# Substitutions in a helical minibinder against an anti-sigma factor antagonist

The site on this anti-sigma factor antagonist, from an Acidimicrobiia bacterium, posed a mixed chemical problem: leucine, valine and phenylalanine side chains lay among arginines, histidines and acidic residues. A binder had to cover the nonpolar surface while accommodating the charges around it. All structures and binding outcomes described here came from computation, and none was measured.

Target sequence: MYRTDTIQLSEYEAFTVAVLKGEIDVANAVAIETKLSYAVPNTASGLIIDLSGVPFMDSSGLRLLFEVDARLRRHQQDLRLVLRKDSNLLRTLDLVHMQDVVPLFDDIASAAAADVLPADV

Starting binder, 86 residues: MKKKMSRKERRRRRRILRRLKRKLIKTRDKLEDEIEEGAAGKEEAAHHGHPFPGGMSPEDYLKLLIDLFKTVNDILEFVERLLKED

Predicted starting complex, target first:
């Protein structure tokens, strides 16, 4: 109960980076969204959320990711996710087809370096 | 001063969201079928064919399916809202 740190913010290249730790659910999703909304300057290319430390996410957490993506896209900014391929969370993200909307990467460096092109014209 | 998405970007986003909506509907229908099977007592075949953790009881498995079904519906409603914004 003494571990209260759910977000560690930094910058990597043109992105704001948010490293999340612990479960994401209704108890903390609003606080996380609030912190993220202040963390991404208008000049950044976008936000990288590192989910490697997140073992579980309910519908509140999933909605958070879609909401953040929608907001960033309105500002011409990208959301990118970092998650290892052996993560239990990957099954949850696959269920809601998150990969069709927000690209997933193995690490922060890959996420920052990626060139994400429009799928269709 | 806030920037709007370009017309090209809005069109691309709508196509992605429509594809996502179709996939979510398919997932919802699959979950609904599995829930009906579990409620009807056909759990034996489902248990042998599903890689779920820990040998879950039929009641716990059904609860898991219902929770997932609710989650997919929540995300589907959110996607439908986004499609209406444009």
């Amino acid at each position: 109960m003494y571990r209260t740190d759910t977000i560690q913010l930094s910058e990597y290249e043109a992105f704001t980076v948010a490293v999340l730790k612990g479960e994401i659910d209704v108890a903390n999703a609003v606080a996380i969204e609030t912190k993220l909304s202040y963390a991404v300057p208008n000049t950044a290319s976008g936000l990288i959320i590192d989910l490697s430390g997140v073992p579980f996410m309910d519908s509140s957490g999933l909605r958070l990711l879609f909401e953040v993506d929608a907001r960033l896209r309105r500002h011409q900014q990208d959301l990118r996710l970092v998650l290892r391929k052996d993560s239990n969370l990957l099954r949850t993200l696959d269920l809601v087809h998150m990969q069709d909307v927000v690209p997933l990467f193995d690490d922060i460096a890959s996420a920052a370096a990626a060139d994400v092109l429009p799928a269709d014209v | 001063m806030k920037k709007k998405m370009s017309r090209k970007e809005r069109r691309r986003r709508r196509r992605i969201l429509r594809r996502l909506k179709r996939k979510l509907i398919k997932t919802r229908d699959k979950l609904e079928d599995e829930i009906e099977e579990g409620a009807a007592g056909k759990e034996e075949a489902a248990h042998h064919g599903h890689p779920f953790p820990g040998g879950m009881s039929p009641e716990d498995y059904l609860k898991l399916l219902i929770d997932l079904f609710k989650t997919v519906n929540d995300i589907l409603e959110f996607v439908e809202r986004l499609l209406k914004e444009d």

The binder met the target mainly through two helices. Each round altered the template, meaning the best design so far, and was compared with it. Substituted positions always belong to the binder.

## Round 1: lysine 2 to histidine, glutamate 9 to glutamine

Lys2, in the binder's N-terminal loop, rested against target His75, and Glu9, in the first helix, hydrogen-bonded to target Gln76. The pair of substitutions was predicted to be neutral, and the template stayed. Neither new residue held a steady contact, while binder Asp74 gained a salt bridge to target Arg63. The original contacts appeared dispensable.

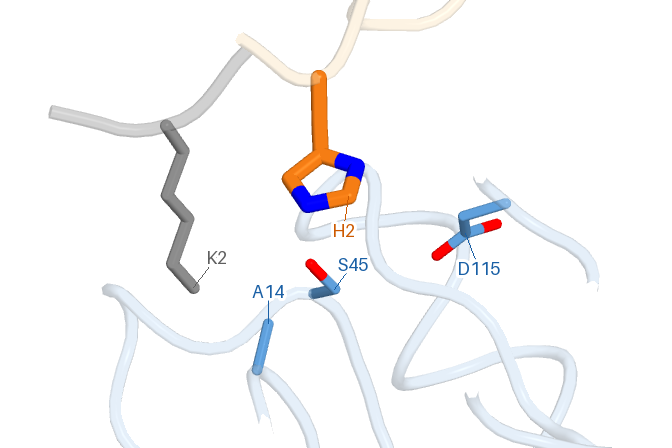
Lysine 2 to histidine near target Ala14, Ser45 and Asp115, with the old binder laid onto the new pose (old side chain gray, new orange, target residues blue). These views use one predicted model apiece and draw its polar contacts as dashes; the text goes by what most predictions agree on, which may be fewer bonds.

## Round 2: lysine 8 to tyrosine, leucine 24 to histidine

Both positions lay in the first helix, where Lys8 had no steady partner and Leu24 packed against target Val96 and His97. The variant came out behind in the prediction and could not be placed reliably. A polar ring probably suited this nonpolar contact poorly, although the tyrosine may have contributed.

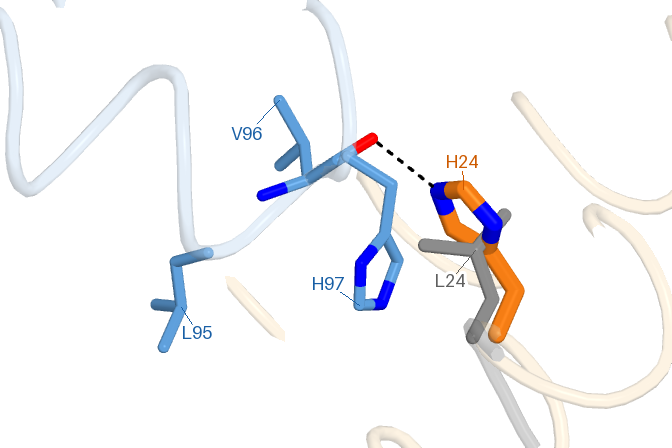
Leucine 24 to histidine beside target Leu95, Val96 and His97.

## Round 3: lysine 2 to isoleucine

This substitution changed only the loop lysine that touched target His75. Predicted binding was essentially unchanged, and the template was kept. Isoleucine found no lasting partner, again suggesting that position 2 contributed little.

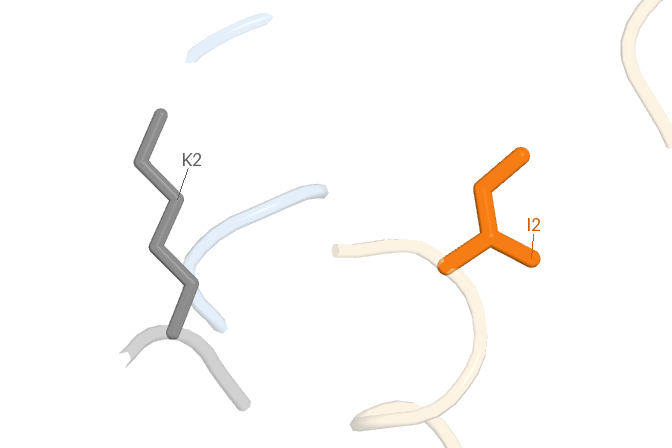
Lysine 2 to isoleucine, with the old binder laid onto the new pose and no target residue close enough to draw.

## Round 4: lysine 23 to glutamine, threonine 27 to glutamine

In the first helix, Lys23 formed a salt bridge with target Asp100 and a backbone hydrogen bond with target His97. Thr27 hydrogen-bonded to the same histidine and touched target Leu95. The result was a predicted loss, with no dependable binding geometry. Removing the charge opposite the aspartate was a plausible cause, as was lengthening residue 27.

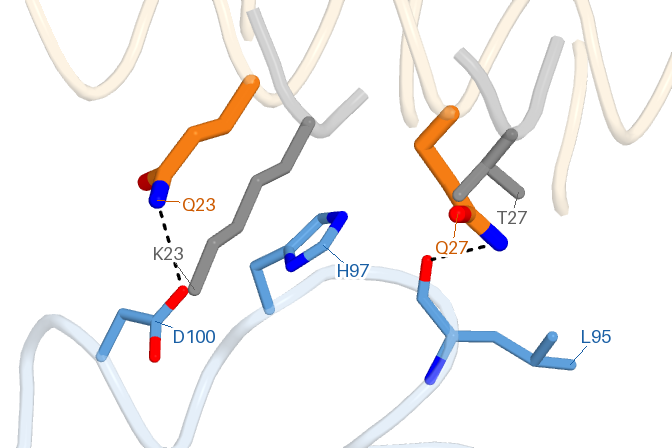
Glutamines replacing lysine 23 and threonine 27 near target Leu95, His97 and Asp100.

## Round 5: lysine 2 to leucine, methionine 5 to lysine, lysine 23 to arginine

Lys2 touched target His75, its loop neighbor Met5 grazed target Arg73, Arg74 and Gln76, and Lys23 engaged target His97 and Asp100. The variant came out level in the prediction and was not adopted. The new loop residues made little or no contact, but Arg23 reproduced the lysine's interactions, consistent with either long cation serving there.

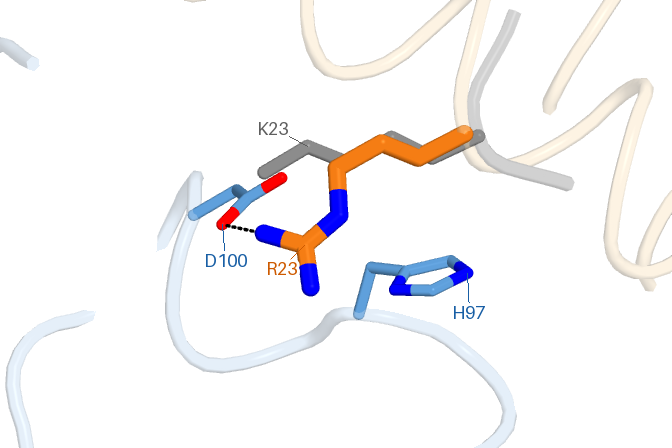
Lysine 23 to arginine beside target His97 and Asp100.

## Round 6: lysine 4 to alanine, leucine 82 to methionine

Lys4 in the loop brushed target Gln76, and Leu82 in the second helix lay against target Ala70. These substitutions were computed to make no appreciable difference, so the template stood. Ala4 had no steady contact and Met82 only skimmed the alanine, suggesting some tolerance at the interface's edge.

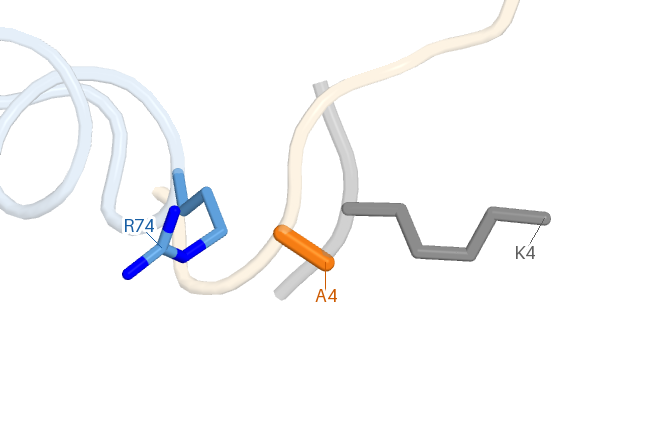
Lysine 4 to alanine near target Arg74.

## Round 7: glutamate 9 to glutamine, arginine 12 to isoleucine, isoleucine 75 to glutamine

Glu9 hydrogen-bonded to target Gln76, and Arg12 sat near the like-charged target Arg73. Ile75, in the second helix, nestled among target Leu62, Arg63, Phe66 and Val96. A large predicted loss followed, and the binder's placement became uncertain. Gln9 had been tolerated in round 1, and burying a polar amide at position 75 seemed the likeliest cause, though it was not tested alone.

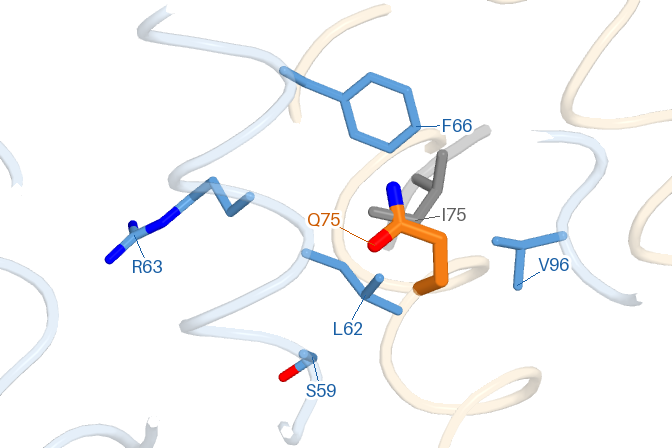
Isoleucine 75 to glutamine among target Ser59, Leu62, Arg63, Phe66 and Val96.

## Round 8: lysine 4 to asparagine, leucine 20 to proline, leucine 68 to phenylalanine

Lys4 lightly touched target Gln76. Leu20, in the first helix, covered target Phe66, His97 and Val101, and Leu68, in the second, met target Leu95. The combination was predicted to be deleterious and yielded no trustworthy complex. Proline lacks the backbone NH that sustains a helix and may have distorted this one; crowding by phenylalanine was also possible.

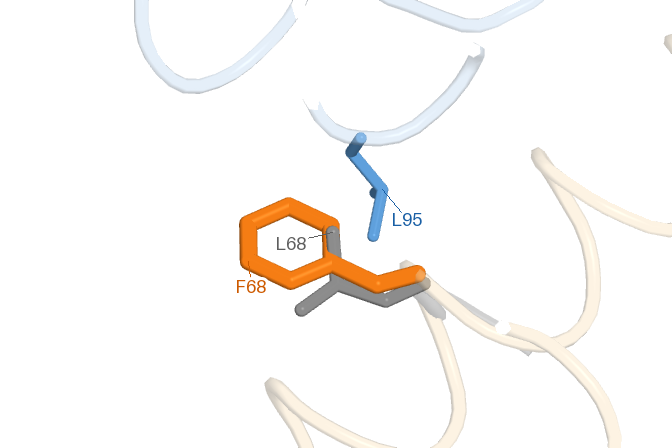
Leucine 68 to phenylalanine near target Leu95, with the variant laid onto the earlier design's pose.

## Round 9: leucine 64 to arginine

Leu64, in the second helix, made no steady contact with the target. Its replacement came out ahead in the prediction and became the template. Arg64 had no steady partner either, and binder Leu20 lost touch with target Val101, so the contacts did not explain the gain.

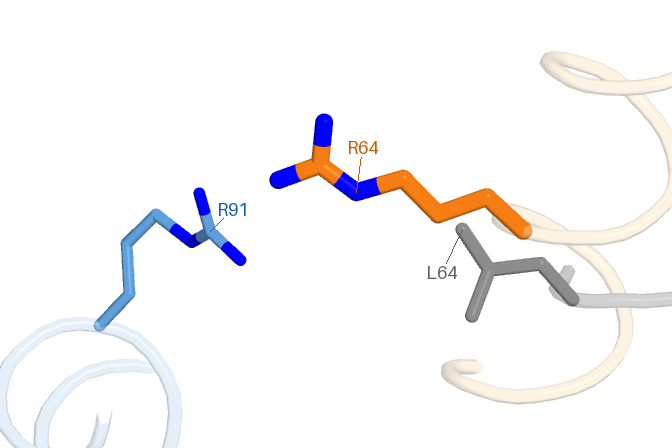
Leucine 64 to arginine near target Arg91.

## Round 10: arginine 15 to lysine, leucine 20 to isoleucine, phenylalanine 78 to asparagine

Arg15 had no regular partner, Leu20 contacted target Phe66 and His97, and Phe78, in the second helix, lay across target Arg63, Phe66 and Glu67. The set was computed to be strongly unfavorable, leaving the binding mode unresolved. Altered branching at position 20 or a polar residue at 78 could each have disrupted packing around the target phenylalanine.

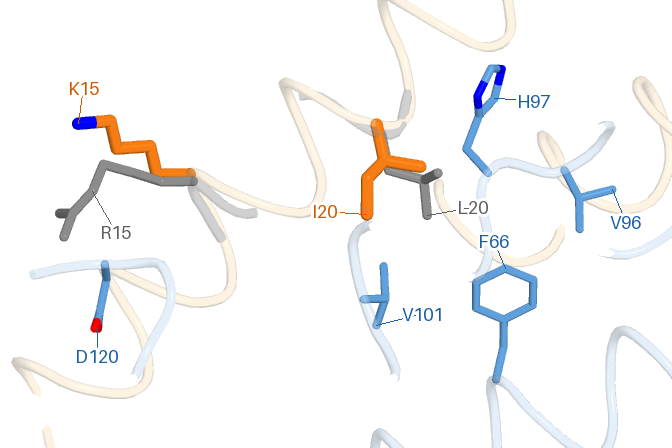
Leucine 20 to isoleucine and arginine 15 to lysine with target Phe66, Val96, His97, Val101 and Asp120, the variant laid onto the earlier design's pose.

## Round 11: leucine 20 to tyrosine

Here the leucine against target Phe66 and His97 was changed alone. Tyrosine brought a predicted loss and no reliable placement. Because the proline and isoleucine variants had also fallen behind, the position probably favored leucine's particular size and shape.

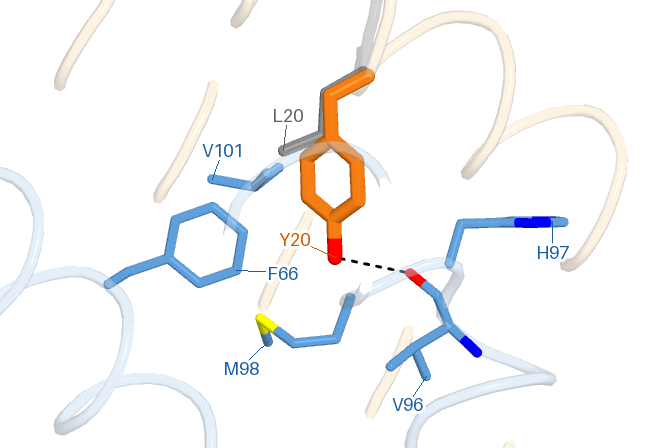
Leucine 20 to tyrosine among target Phe66, Val96, His97, Met98 and Val101.

## Round 12: leucine 68 to isoleucine, arginine 81 to glutamine

Leu68 touched target Leu95, while Arg81, farther along the second helix, had no steady contact in this template. The prediction was neutral, and neither substitution was retained. Ile68 preserved the contact and Gln81 remained unengaged, although binder Ile75 slipped away from target Leu62 and Arg63. Either aliphatic isomer apparently sufficed at position 68.

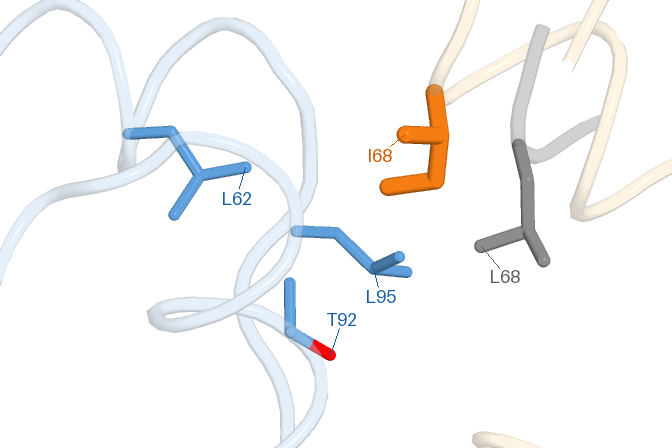
Leucine 68 to isoleucine near target Leu62, Thr92 and Leu95.

## Round 13: lysine 4 to asparagine, isoleucine 16 to leucine, lysine 42 to tyrosine

Lys4 grazed target Gln76. In the first helix, Ile16 made marginal contact with target Val101 and Ala119, and Lys42 had no steady partner. The variant neither gained nor lost in the prediction, leaving the template in place. Asn4 only brushed the target and Tyr42 stayed unengaged. Leu16 settled against target Val101, but that contact apparently was not enough in this combination.

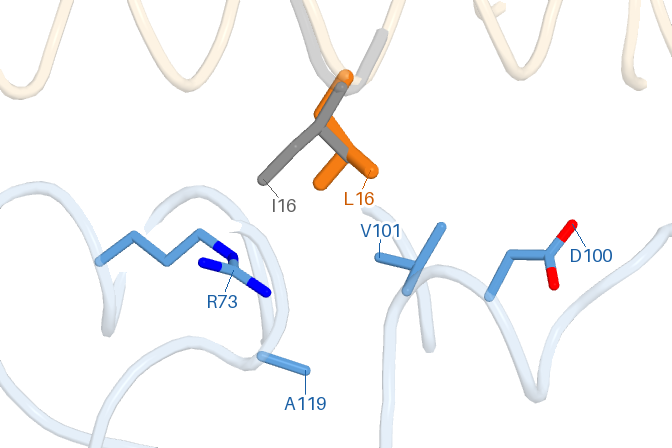
Isoleucine 16 to leucine near target Arg73, Asp100, Val101 and Ala119.

## Round 14: arginine 12 to asparagine, leucine 31 to phenylalanine, arginine 81 to tyrosine

In this template Arg12 formed a salt bridge with target Asp120, Leu31 in the first helix skimmed target Leu95, and Arg81 was unengaged. Computed binding stayed about the same, and the variant was set aside. The salt bridge disappeared, Phe31 packed against the target leucine, and Tyr81 found no partner. These changes may have been minor or may have cancelled.

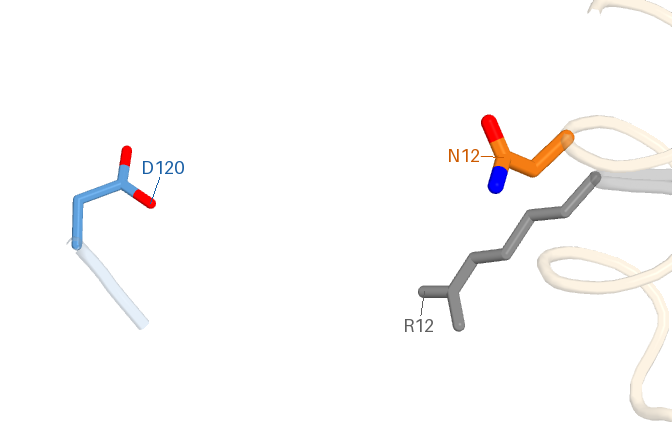
Arginine 12 to asparagine near target Asp120.

## Round 15: lysine 3 to aspartate, isoleucine 16 to leucine

Lys3 in the loop had no steady contact, and Ile16 just reached target Val101 and Ala119. The pair was predicted to be beneficial and entered the template. Leu16 packed against target Val101 and Asp3 against target Arg74, while binder Lys4 gained backbone hydrogen bonds with target Arg74 and Gln76. An acidic residue may have helped the lysine-rich loop approach this basic patch. Leu16 had appeared without benefit in round 13, but neither substitution was tested alone.

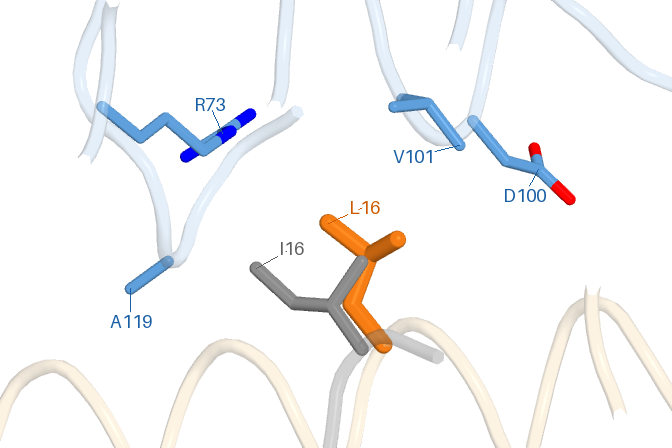
Isoleucine 16 to leucine with target Arg73, Asp100, Val101 and Ala119.

## Round 16: lysine 23 to histidine

Lys23 still contacted target His97 and paired with target Asp100. This single substitution produced a large predicted loss, and no convincing complex emerged. Histidine is shorter and mostly uncharged at neutral pH, so it probably could not maintain the salt bridge that lysine and arginine both formed.

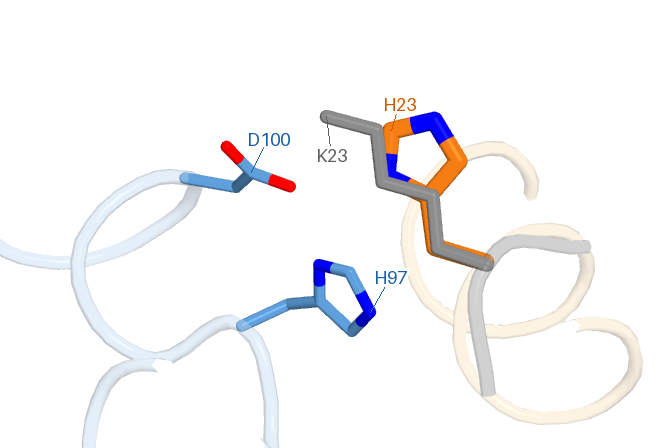
Lysine 23 to histidine beside target His97 and Asp100.

## Round 17: glutamate 9 to asparagine, lysine 23 to asparagine, leucine 24 to valine

Glu9 now only brushed target Gln76, Lys23 bridged to target Asp100, and Leu24 covered target Val96 and His97. The substitutions were computed to be unfavorable. The binder shifted, losing the backbone hydrogen bonds at position 4, and Asn9 made only glancing contact. Asn23 offered the aspartate a hydrogen bond in place of the salt bridge, and Val24 no longer reached the histidine. Lost charge and shorter side chains plausibly both mattered.

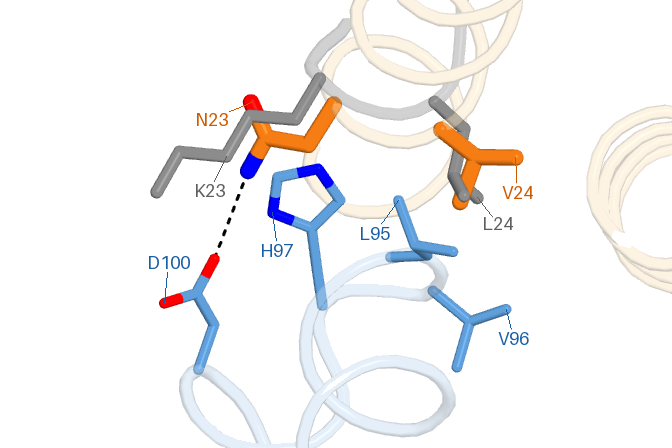
Lysine 23 to asparagine and leucine 24 to valine near target Leu95, Val96, His97 and Asp100.

## Round 18: lysine 4 to asparagine, arginine 13 to phenylalanine, phenylalanine 78 to valine

Lys4 made backbone hydrogen bonds with target Arg74 and Gln76. Arg13, in the first helix, sat near the like charge of target Arg74, and Phe78 rested on target Phe66 and Glu67. The variant showed a large predicted gain and became the template. Asn4 kept the hydrogen bonds, and binder Met5 added a backbone bond to target Arg74. Phe13 packed against target Ala70 and Arg73, and Val78 against target Arg63. Exchanging repulsion for nonpolar packing at position 13 was a plausible explanation, but no substitution could be credited individually.

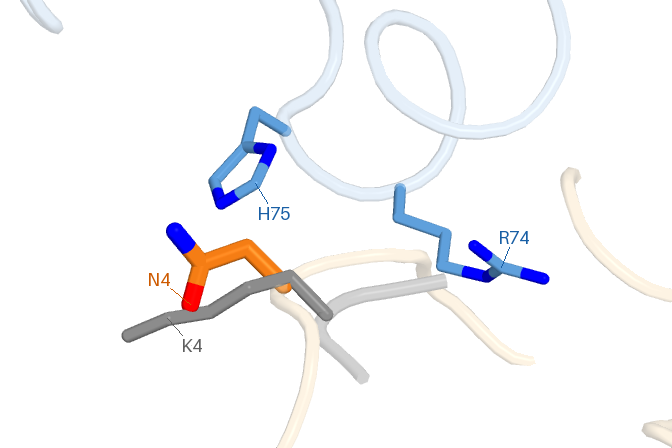
Lysine 4 to asparagine beside target Arg74 and His75.

## The resulting design

The best design combined the substitutions of rounds 9, 15 and 18. It came out far ahead of the starting binder in the prediction, with a confidently modelled interface.

Final sequence: MKDNMSRKERRRFRRLLRRLKRKLIKTRDKLEDEIEEGAAGKEEAAHHGHPFPGGMSPEDYLKRLIDLFKTVNDILEVVERLLKED

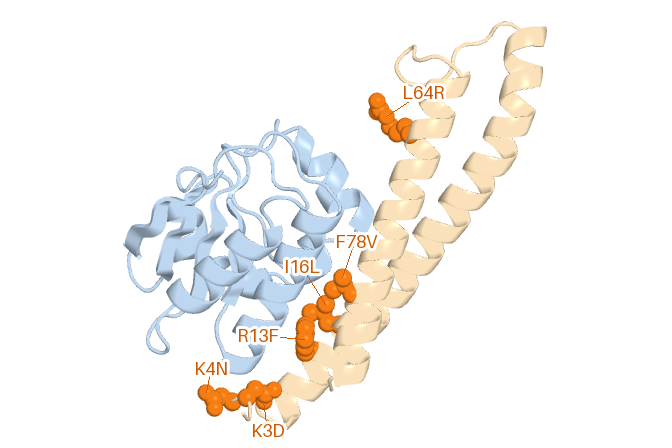
The final complex, with the target pale blue, the binder pale orange and side chains differing from the start as orange spheres.

## What the target asked of a binder

The predictions favored an aliphatic core: binder Leu20, Leu24 and Ile75 over the surface around target Phe66 and Val96, with leucine or isoleucine at position 68 against target Leu95. Beside this core, they favored lysine or arginine at position 23 opposite target Asp100, and retained binder Thr27 hydrogen-bonded to target His97.

Near target Arg73 and Arg74, the favored design carried less positive charge, with Asp3, Asn4 and Phe13 on the binder and a loop held by backbone hydrogen bonds. Binder Leu16, Arg64 and Val78 completed the retained changes, although only the arginine was shown alone to give a predicted gain.

The clearest substitutions to avoid were tyrosine at position 20 and histidine at 23. Combined variants also argued against other uncharged residues at 23, proline or isoleucine at 20, a polar or shorter residue at 24, and polar amides at 75 and 78.